The target is a CBS domain-containing protein from Paenibacillus.

Target sequence: MQIIEVMTRQVQTCQTSDPVEKAAKIMEQGNVGAVPIVDQAGRLTGIMTDRDIVLRGVAKNKDLRMTTCEELMTGEVKCCEPHTEIHEAANMLAQHQIRRLPVVDNQGRLVGICAIGDLAVRDIYINESGEALNQISKGSGTIQ

Starting nanobody, numbered sequentially along the chain: EVQLVESGGGLVQAGGSLRLSCVASGIDVEEYMMAWYRQPPGNERDWVATIVDDSAYYADSVKGRFTVSRDNAKNTLYLQMNSLEPEDTATYYCWDQDNKIWGQGTLVTVSS

Here is the predicted structure of the unmutated complex.
């Protein structure tokens, strides 16, 4: 099962030059803790988190209307591709202790998001050691 | 409320072609991740193809034979199926992956 089968489209992004306030509004409106940052071609360049805004913006007395996303964002973003196998993506989520994995095409353009909840809908569980386990539903299959 | 209605299923001989349509209401198909799934008789529902923006992705079993597309003016998703094989016999479903909405399905039977 590939990520393209379980991912959701991420339609709310910011550009690197956008004010941080825009990312905060997207977080509030979408009830999300992270906003992907893209360039003008739609390529993933970073991620803005609510933690970035608090620790690097508010705590440093930055004016969020004047500070750009590029200044505060996390530039090293773990991501995957649409053909990535689900268990590989689950391991990445667990290994890096992240809840959302951006999905990019072969040109680096953001095409979707895979959240830990999307894996749970497909009966995929991540144990505390960071390994992905696929639970076969009771009465329908055999545990491997 | 979102509704998806498939059509274009039927009986076709092996090697033939068929085009399925999925007419959407309550959403614009261009804004969402849309997919085709199929359920062979007595089997689970299998992924066929997904379209997001202008990018299309296919299961290995249909790659090169099937093409997913949209007509935004008609708010319609298509599945063009060429070089059909008996193994393609299934009920085909349209899927809105973002809103979690299934269509009712359309039956395709490929005879040898």
């Amino acid at each position: 099962m590939q990520i393209i089968e379980v991912m959701t489209r991420q339609v709310q992004t910011c550009q690197t030059s956008d004010p941080v306030e825009k990312a905060a509004k997207i977080m509030e409106q979408g009830n999300v803790g992270a906003v992907p940052i893209v360039d003008q071609a739609g390529r993933l360049t970073g991620i803005m988190t609510d933690r970035d805004i608090v620790l690097r913006g508010v705590a440093k007395n930055k004016d969020l209307r004047m500070t750009t996303c590029e200044e505060l964002m996390t530039g090293e973003v773990k991501c995957c591709e649409p053909h990535t196998e689900i268990h590989e993506a689950a391991n990445m989520l667990a290994q890096h202790q992240i809840r959302r994995l951006p999905v990019v095409d072969n040109q680096g353009r953001l095409v979707g998001i895979c959240a830990i909840g999307d894996l749970a809908v497909r009966d995929i569980y991540i144990n505390e050691s960071g390994e992905a386990l696929n639970q076969i539903s009771k009465g329908s299959g055999t545990i491997q | 409320e979102v509704q998806l209605v498939e059509s274009g299923g039927g009986l076709v001989q092996a090697g033939g072609s068929l085009r399925l349509s999925c007419v959407a209401s309550g959403i614009d198909v261009e804004e969402y991740m849309m997919a085709w799934y199929r359920q062979p008789p007595g089997n689970e529902r299998d992924w066929v193809a997904t379209i997001v923006d202008d990018s299309a992705y296919y299961a290995d079993s249909v790659k090169g034979r099937f093409t997913v597309s949209r007509d935004n003016a008609k708010n319609t998703l298509y599945l063009q199926m060429n070089s059909l094989e008996p193994e393609d016999t299934a009920t085909y479903y349209c899927w809105d992956q973002d809103n979690k909405i299934w269509g009712q399905g359309t039956l395709v039977t490929v005879s040898s």

All structures and binding effects described here were predicted by computation, and none was measured in a laboratory.

## Mutant 1: E31G+V52F+D53E

The E31G+V52F+D53E variant was predicted to bind far worse than the starting nanobody, which remained the working design. Originally, E31 in CDR1 hydrogen-bonded through its backbone to the target's R9. In CDR2, D53 formed a salt bridge with that arginine, and V52 grazed the target's M7, R9 and V111. The mutant could not be placed reliably. A bulky phenylalanine may have crowded the site, but no edit could be singled out.

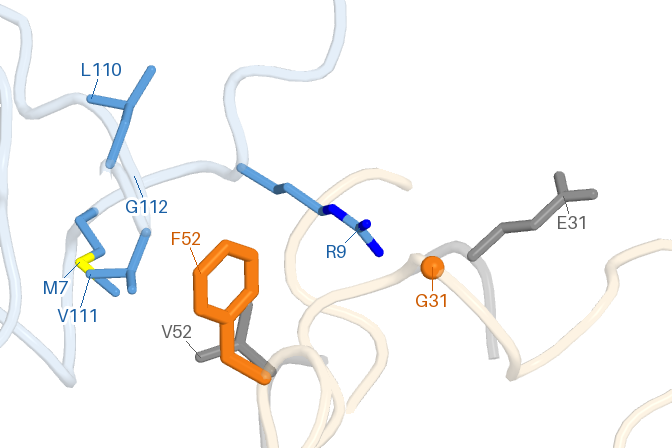
V52F and E31G overlaid on the earlier pose near target M7, R9 and V111, with old side chains gray, new ones orange and target residues blue. Throughout, dashed lines are the polar contacts of just the one model drawn; the text follows the consensus of the predictions, so the two can differ.

## Mutant 2: Q97K

The prediction for Q97K was strongly unfavorable, and the edit was dropped. Q97 in CDR3 had hydrogen-bonded to the target's backbone at I4 and M7, whereas the lysine version found no convincing pose. Glutamine's neutral amide can both donate and accept hydrogen bonds, an arrangement that a longer, charged lysine probably could not reproduce.

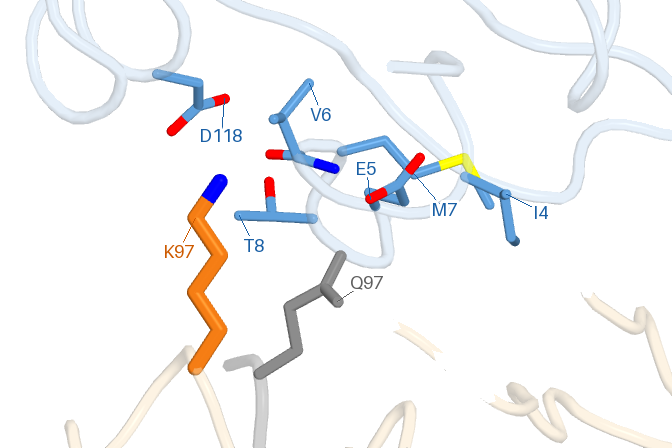
Q97K overlaid on the earlier pose, beside target I4, E5 and M7.

## Mutant 3: Y32H+Y57W+N99T

Consider Y32H+Y57W+N99T, which greatly improved predicted binding and became the working design. In CDR2, Y57 had rested against the target's I4 and P82. The pose now shifted, and W57 lay across target P82, H83, D105 and N106, hydrogen-bonding to N106. Tryptophan's broad ring and polar NH plausibly suited these partly polar loops.

The binder's M33 traded target T8 for I4, P82 and V111, while its W47 left I4 and E5. Binder position 32 still only brushed the target's R9, and position 99 still had no lasting contact. The tryptophan looked the likeliest contributor, though this mutant did not isolate it.

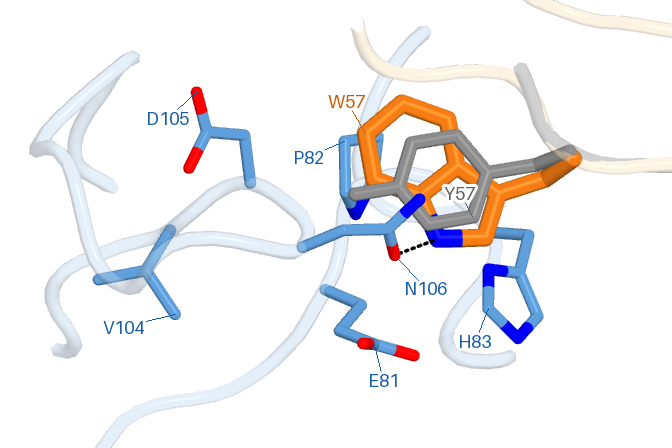
Y57W near target P82, H83, D105 and N106, with the old binder overlaid on the new pose.

## Mutant 4: D53P+S55V

With D53P+S55V, predicted affinity fell sharply, and the pair was discarded. In the shifted pose, the binder's D53 sat near a like charge, the target's D105, while its S55 touched D105 and N106 and hydrogen-bonded to the N106 backbone. The mutant had no dependable pose. Any relief from repulsion may have been outweighed by proline constraining CDR2 or valine replacing a small polar side chain.

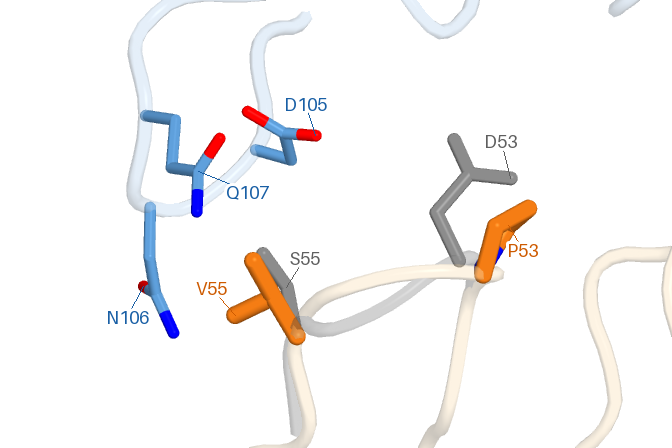
S55V and D53P overlaid on the earlier pose, near target D105, N106 and Q107.

## Mutant 5: M33I

The M33I variant was expected to bind worse and was not kept. Methionine had reached from CDR1 to the target's I4, M7, R9, P82 and V111, but isoleucine retained only R9. In the binder's framework, W47 gained a hydrogen bond to target Q2, and Y37 lost its packing against E5. The shallow reach of a branched isoleucine probably suited this patch less than a long, flexible methionine.

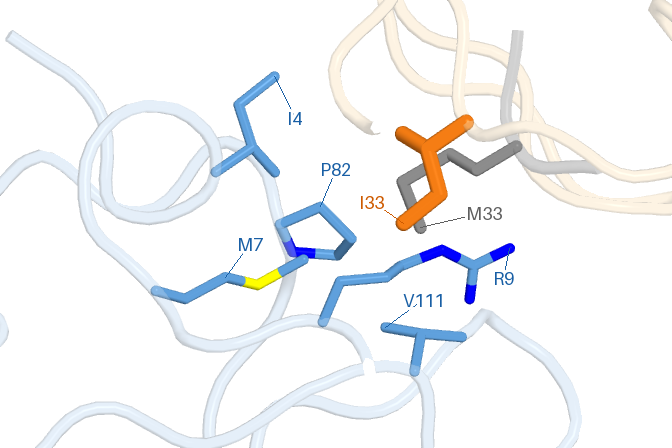
M33I with target I4, M7, R9, P82 and V111.

## Mutant 6: W57Y

For W57Y, the computed effect was heavily unfavorable, so tryptophan stayed. Restoring tyrosine removed the ring that had covered the target's P82, H83, D105 and N106 and hydrogen-bonded to N106, and no credible pose remained. Because H32 and T99 were still present in the binder, this reversal pointed to W57 as a key part of the earlier gain.

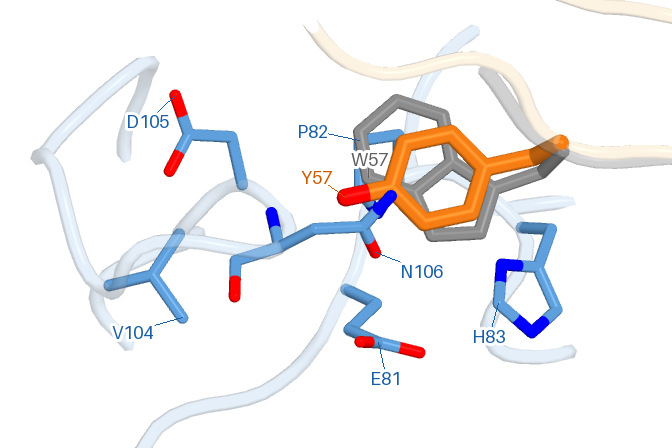
W57Y overlaid on the earlier pose, beside target P82, H83, D105 and N106.

## Mutant 7: M34L

Next came M34L, which improved predicted binding and joined the working design. Neither side chain at this CDR1 position kept steady contact with the target. The binder even lost M33's contact with target P82, Y37's hydrogen bond to E5 and S55's bond to the N106 backbone. The contacts did not explain the gain, and better packing inside the nanobody is only a guess.

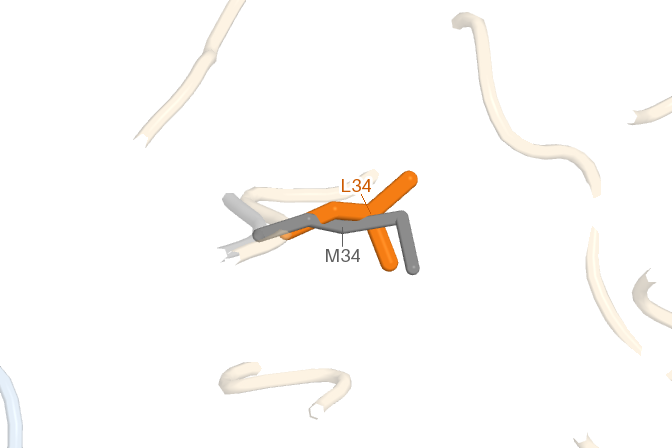
M34L, with no target residue close enough to be drawn.

## Mutant 8: Q97W

As a result of Q97W, modelled affinity dropped steeply, and glutamine was retained. Q97 had nestled against the target's I4, M7 and R9 while hydrogen-bonding to the backbone of I4 and M7. With tryptophan, the placement became uncertain. As with lysine, a larger side chain apparently could not stand in for the amide.

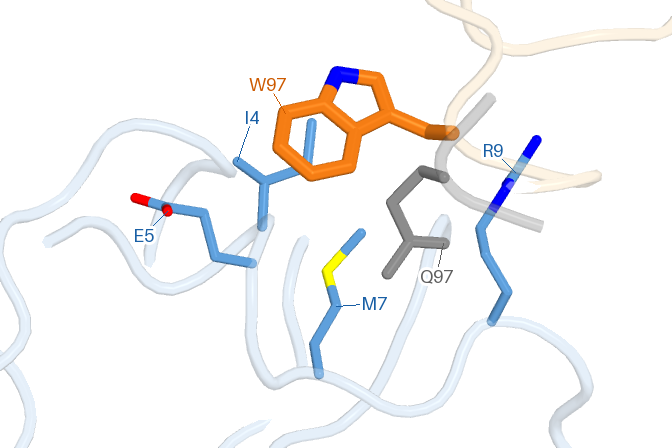
Q97W with target I4, E5, M7 and R9.

## Mutant 9: D53V+Q97Y

The D53V+Q97Y variant was predicted to bind worse, leaving the working design unchanged. V53 removed a charge near the target's D105 and only skimmed R109. Y97 leaned on target I4 and E5 and made a backbone hydrogen bond to R9, but glutamine's bonds to I4 and M7 were gone.

Elsewhere, the binder's V52 gained contact with V111 and S55 recovered its bond to N106, while T50 and W95 lost touch with I4. Losing the amide again seemed the likelier cause, though the edits were not separated.

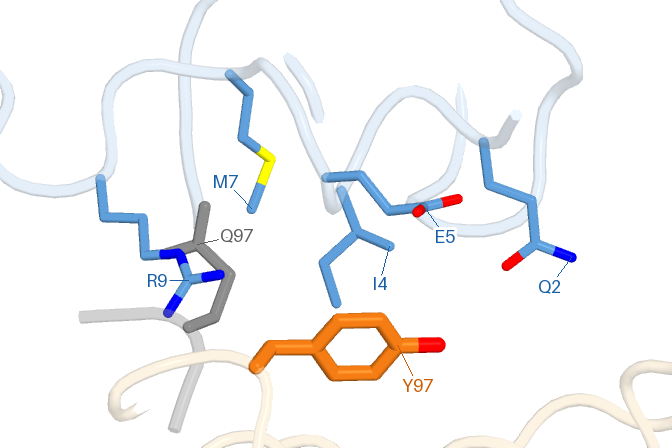
Q97Y with target I4, E5, M7 and R9.

## Mutant 10: A56P+W57Y+K100R

The forecast for A56P+W57Y+K100R was very unfavorable, and none of these edits was kept. The binder's A56 and K100 had only glanced off the target's N106 and M7, respectively. W57 had covered target P82, H83, D105 and N106, with hydrogen bonds to H83 and N106. The mutant yielded no trustworthy pose. Since W57Y had done the same alone, little could be learned about the other edits.

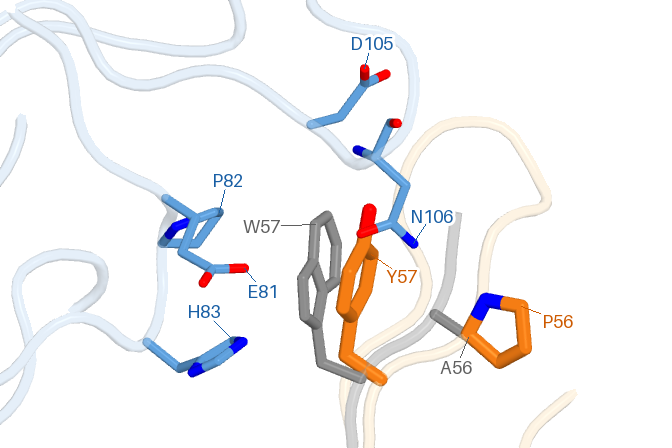
W57Y and A56P overlaid on the earlier pose, near target P82, H83, D105 and N106.

## Mutant 11: T50I

Consider T50I, which strengthened predicted binding and was carried forward. Threonine at this CDR2 position had contacted the target's I4, and isoleucine extended that contact to P82 and H83. Exchanging a hydroxyl for more hydrocarbon plausibly filled the space between them better.

The binder's Y37 and S55 regained their hydrogen bonds to target E5 and N106, and V52 settled against V111. In exchange, M33 lost contact with I4, and Q97 with R9.

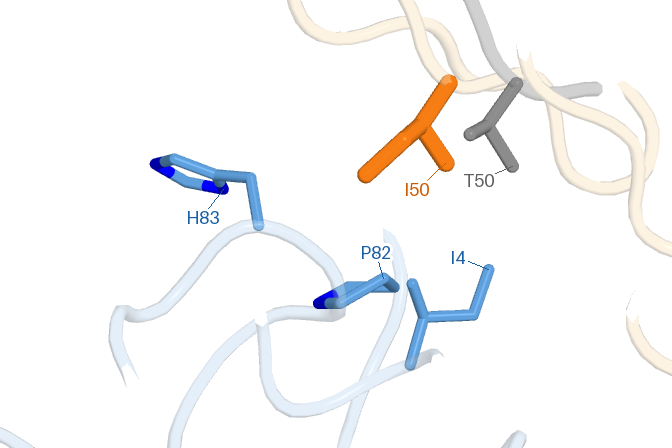
T50I with target I4, P82 and H83.

## Mutant 12: D54E

After D54E, predicted affinity held about level, and the edit was not adopted. In CDR2, D54 had formed a salt bridge with the target's R109 while lying near the like-charged D105. The longer glutamate kept the bridge and avoided D105, which suggested that this repulsion had cost little.

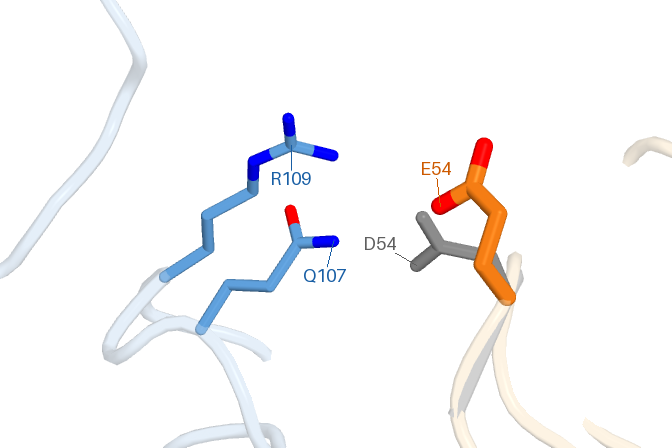
D54E with target Q107 and R109.

## Mutant 13: E31Y

The E31Y variant was expected to bind about equally well, so the working design kept glutamate. Both residues hydrogen-bonded to the target's R9 through their own backbone. That probably explained why such different side chains were interchangeable.

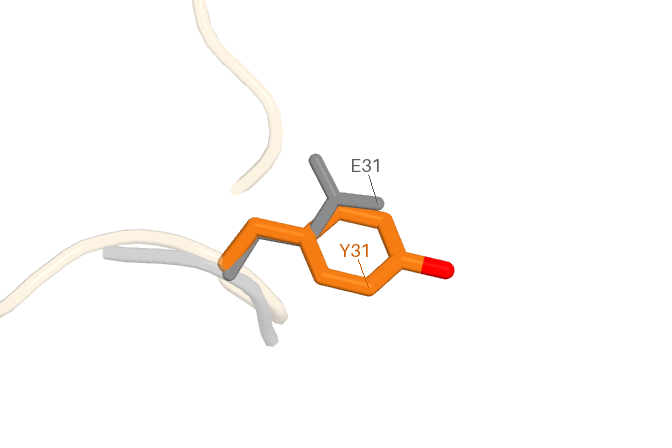
E31Y, with no target residue close enough to be drawn.

## Mutant 14: D53E+D54N+S55T

The modelled effect of D53E+D54N+S55T was unfavorable, and the set was dropped. The binder's E53 picked up a salt bridge to the target's R109 but stayed near D105, while N54 gave up the aspartate's bridge and made no stable contact. T55 still touched and hydrogen-bonded to target N106, though no longer to its backbone.

The binder's W57 lost both its packing and its hydrogen bond with N106. Disturbing that neighbor may have caused the decline, but the responsible edit was unclear.

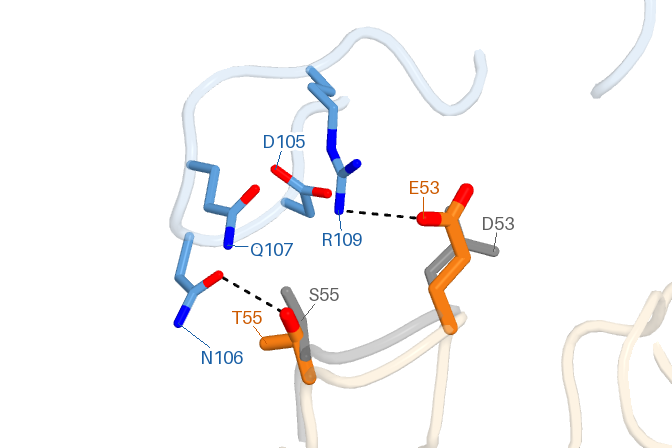
S55T and D53E with target D105, N106, Q107 and R109.

## Mutant 15: E31G+D54R+W95L

Then came E31G+D54R+W95L, which left predicted binding roughly unchanged and was not taken up. G31 preserved the backbone bond to the target's R9. R54 lost the salt bridge to target R109 along with the repulsion from D105, and L95 in CDR3 lost tryptophan's contacts with I4 and E5.

The binder's M33 regained I4 and P82 and S55 reached D105, while V52 left V111 and W57 lost a hydrogen bond to E81. Gains may have offset losses, but neither D54 nor W95 appeared indispensable.

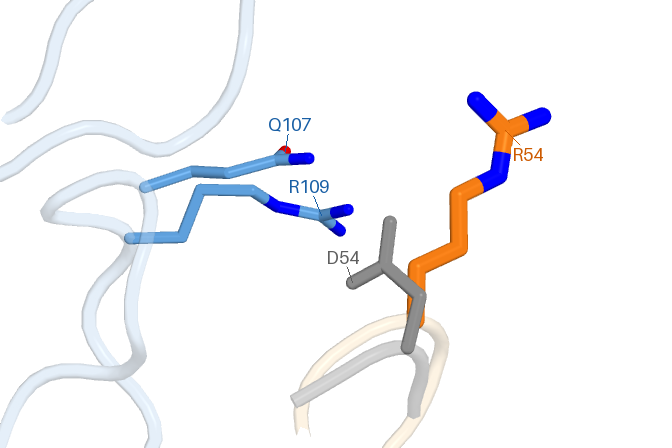
D54R with target Q107 and R109.

## Mutant 16: S55M

With S55M, computed affinity decreased markedly, and serine stayed. S55 had touched the target's N106 and hydrogen-bonded to its backbone. Methionine spread over target D105, N106 and Q107 without that bond, and the binder's D54 was no longer near D105. The bond had also vanished in the improved M34L mutant, so a greasy side chain against this polar loop was probably part of the problem.

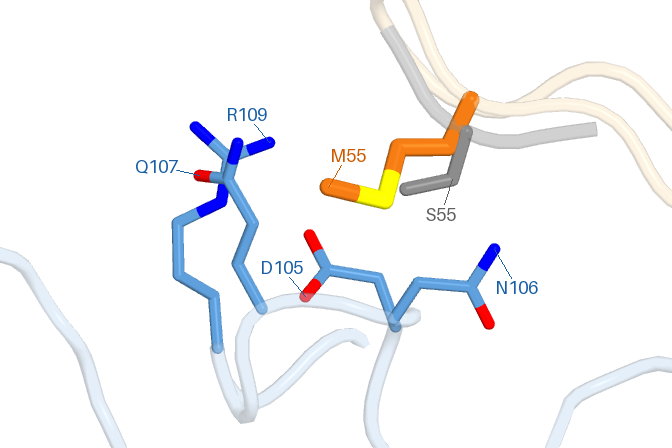
S55M with target D105, N106, Q107 and R109.

## Mutant 17: V52I+S55L+Q97P

The V52I+S55L+Q97P variant was predicted to bind far worse and was set aside. Beforehand, the binder's V52 had rested on target V111, S55 had bonded to the N106 backbone, and Q97 to the backbone of I4 and M7. No reliable pose emerged. Leucine and proline removed polar groups at positions already shown to be sensitive, which could have masked any effect of V52I.

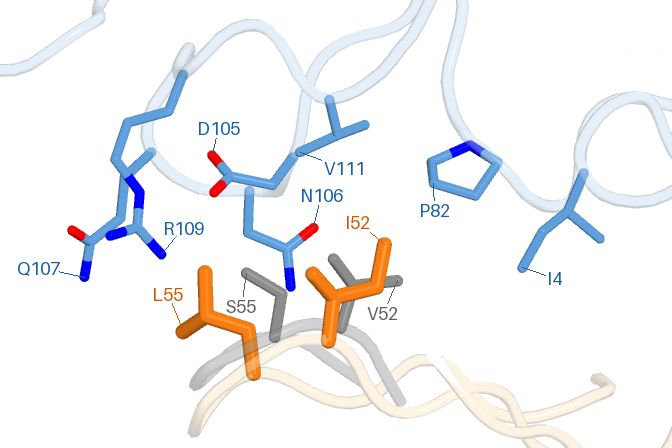
S55L and V52I with target P82, D105, N106 and V111.

## Mutant 18: H32S+V52I

For H32S+V52I, the prediction was favorable, and the pair entered the working design. Like histidine, S32 in CDR1 made only slight contact with the target's R9. I52 kept valine's contact with target V111 and added P82, while the binder's W57 lost contact with E81. Isoleucine's extra carbon plausibly filled out this hydrophobic patch, although neither edit was tested alone.

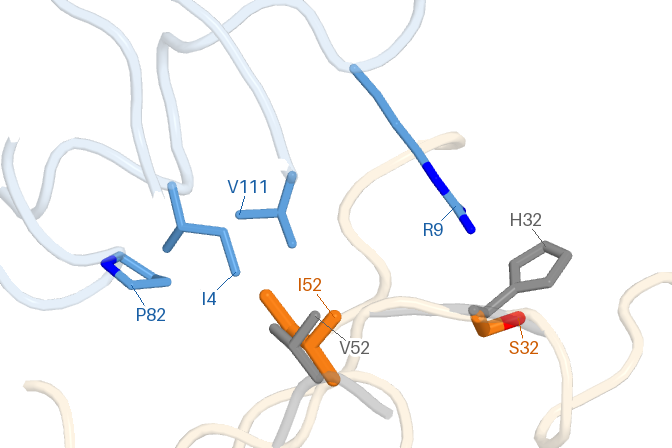
V52I and H32S with target I4, R9, P82 and V111.

## What the target wants

The best design overall was mutant 18, carrying Y32S+M34L+T50I+V52I+Y57W+N99T relative to the start. It was predicted to bind far better than the starting nanobody, with a confidently modelled interface.

Final sequence: EVQLVESGGGLVQAGGSLRLSCVASGIDVEESMLAWYRQPPGNERDWVAIIIDDSAWYADSVKGRFTVSRDNAKNTLYLQMNSLEPEDTATYYCWDQDTKIWGQGTLVTVSS

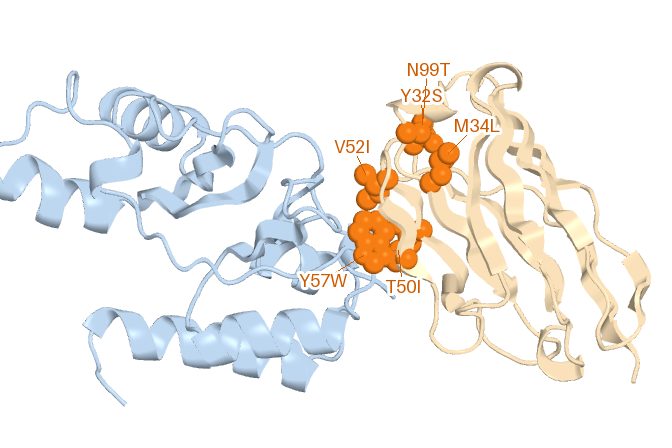
The final complex, with the target pale blue, the binder pale orange and side chains that differ from the start as orange spheres.

The predictions favored hydrophobic side chains over the target's I4, P82, H83 and V111: a flexible methionine at binder position 33, isoleucine at 50 and probably isoleucine at 52. They strongly favored tryptophan at 57, spanning target P82, H83, D105 and N106. Leucine at 34 also helped, for reasons the contacts did not reveal.

Around that center, they favored specific polar residues: the binder's Q97 against the target backbone at I4 and M7, and a small S55 beside N106. The binder's Y37 bonded to target E5 and its D98 formed a salt bridge with R9, though neither was varied. Binder positions 31 and 54 looked tolerant, and every mutant that replaced D53 fared worse, always alongside other edits.

The predictions argued against replacing Q97, returning W57 to tyrosine, swapping M33 for isoleucine or putting a larger hydrophobic residue at 55. Proline at 53, 56 or 97 appeared only in mutants predicted to bind far worse, but its own share of the loss remained unknown.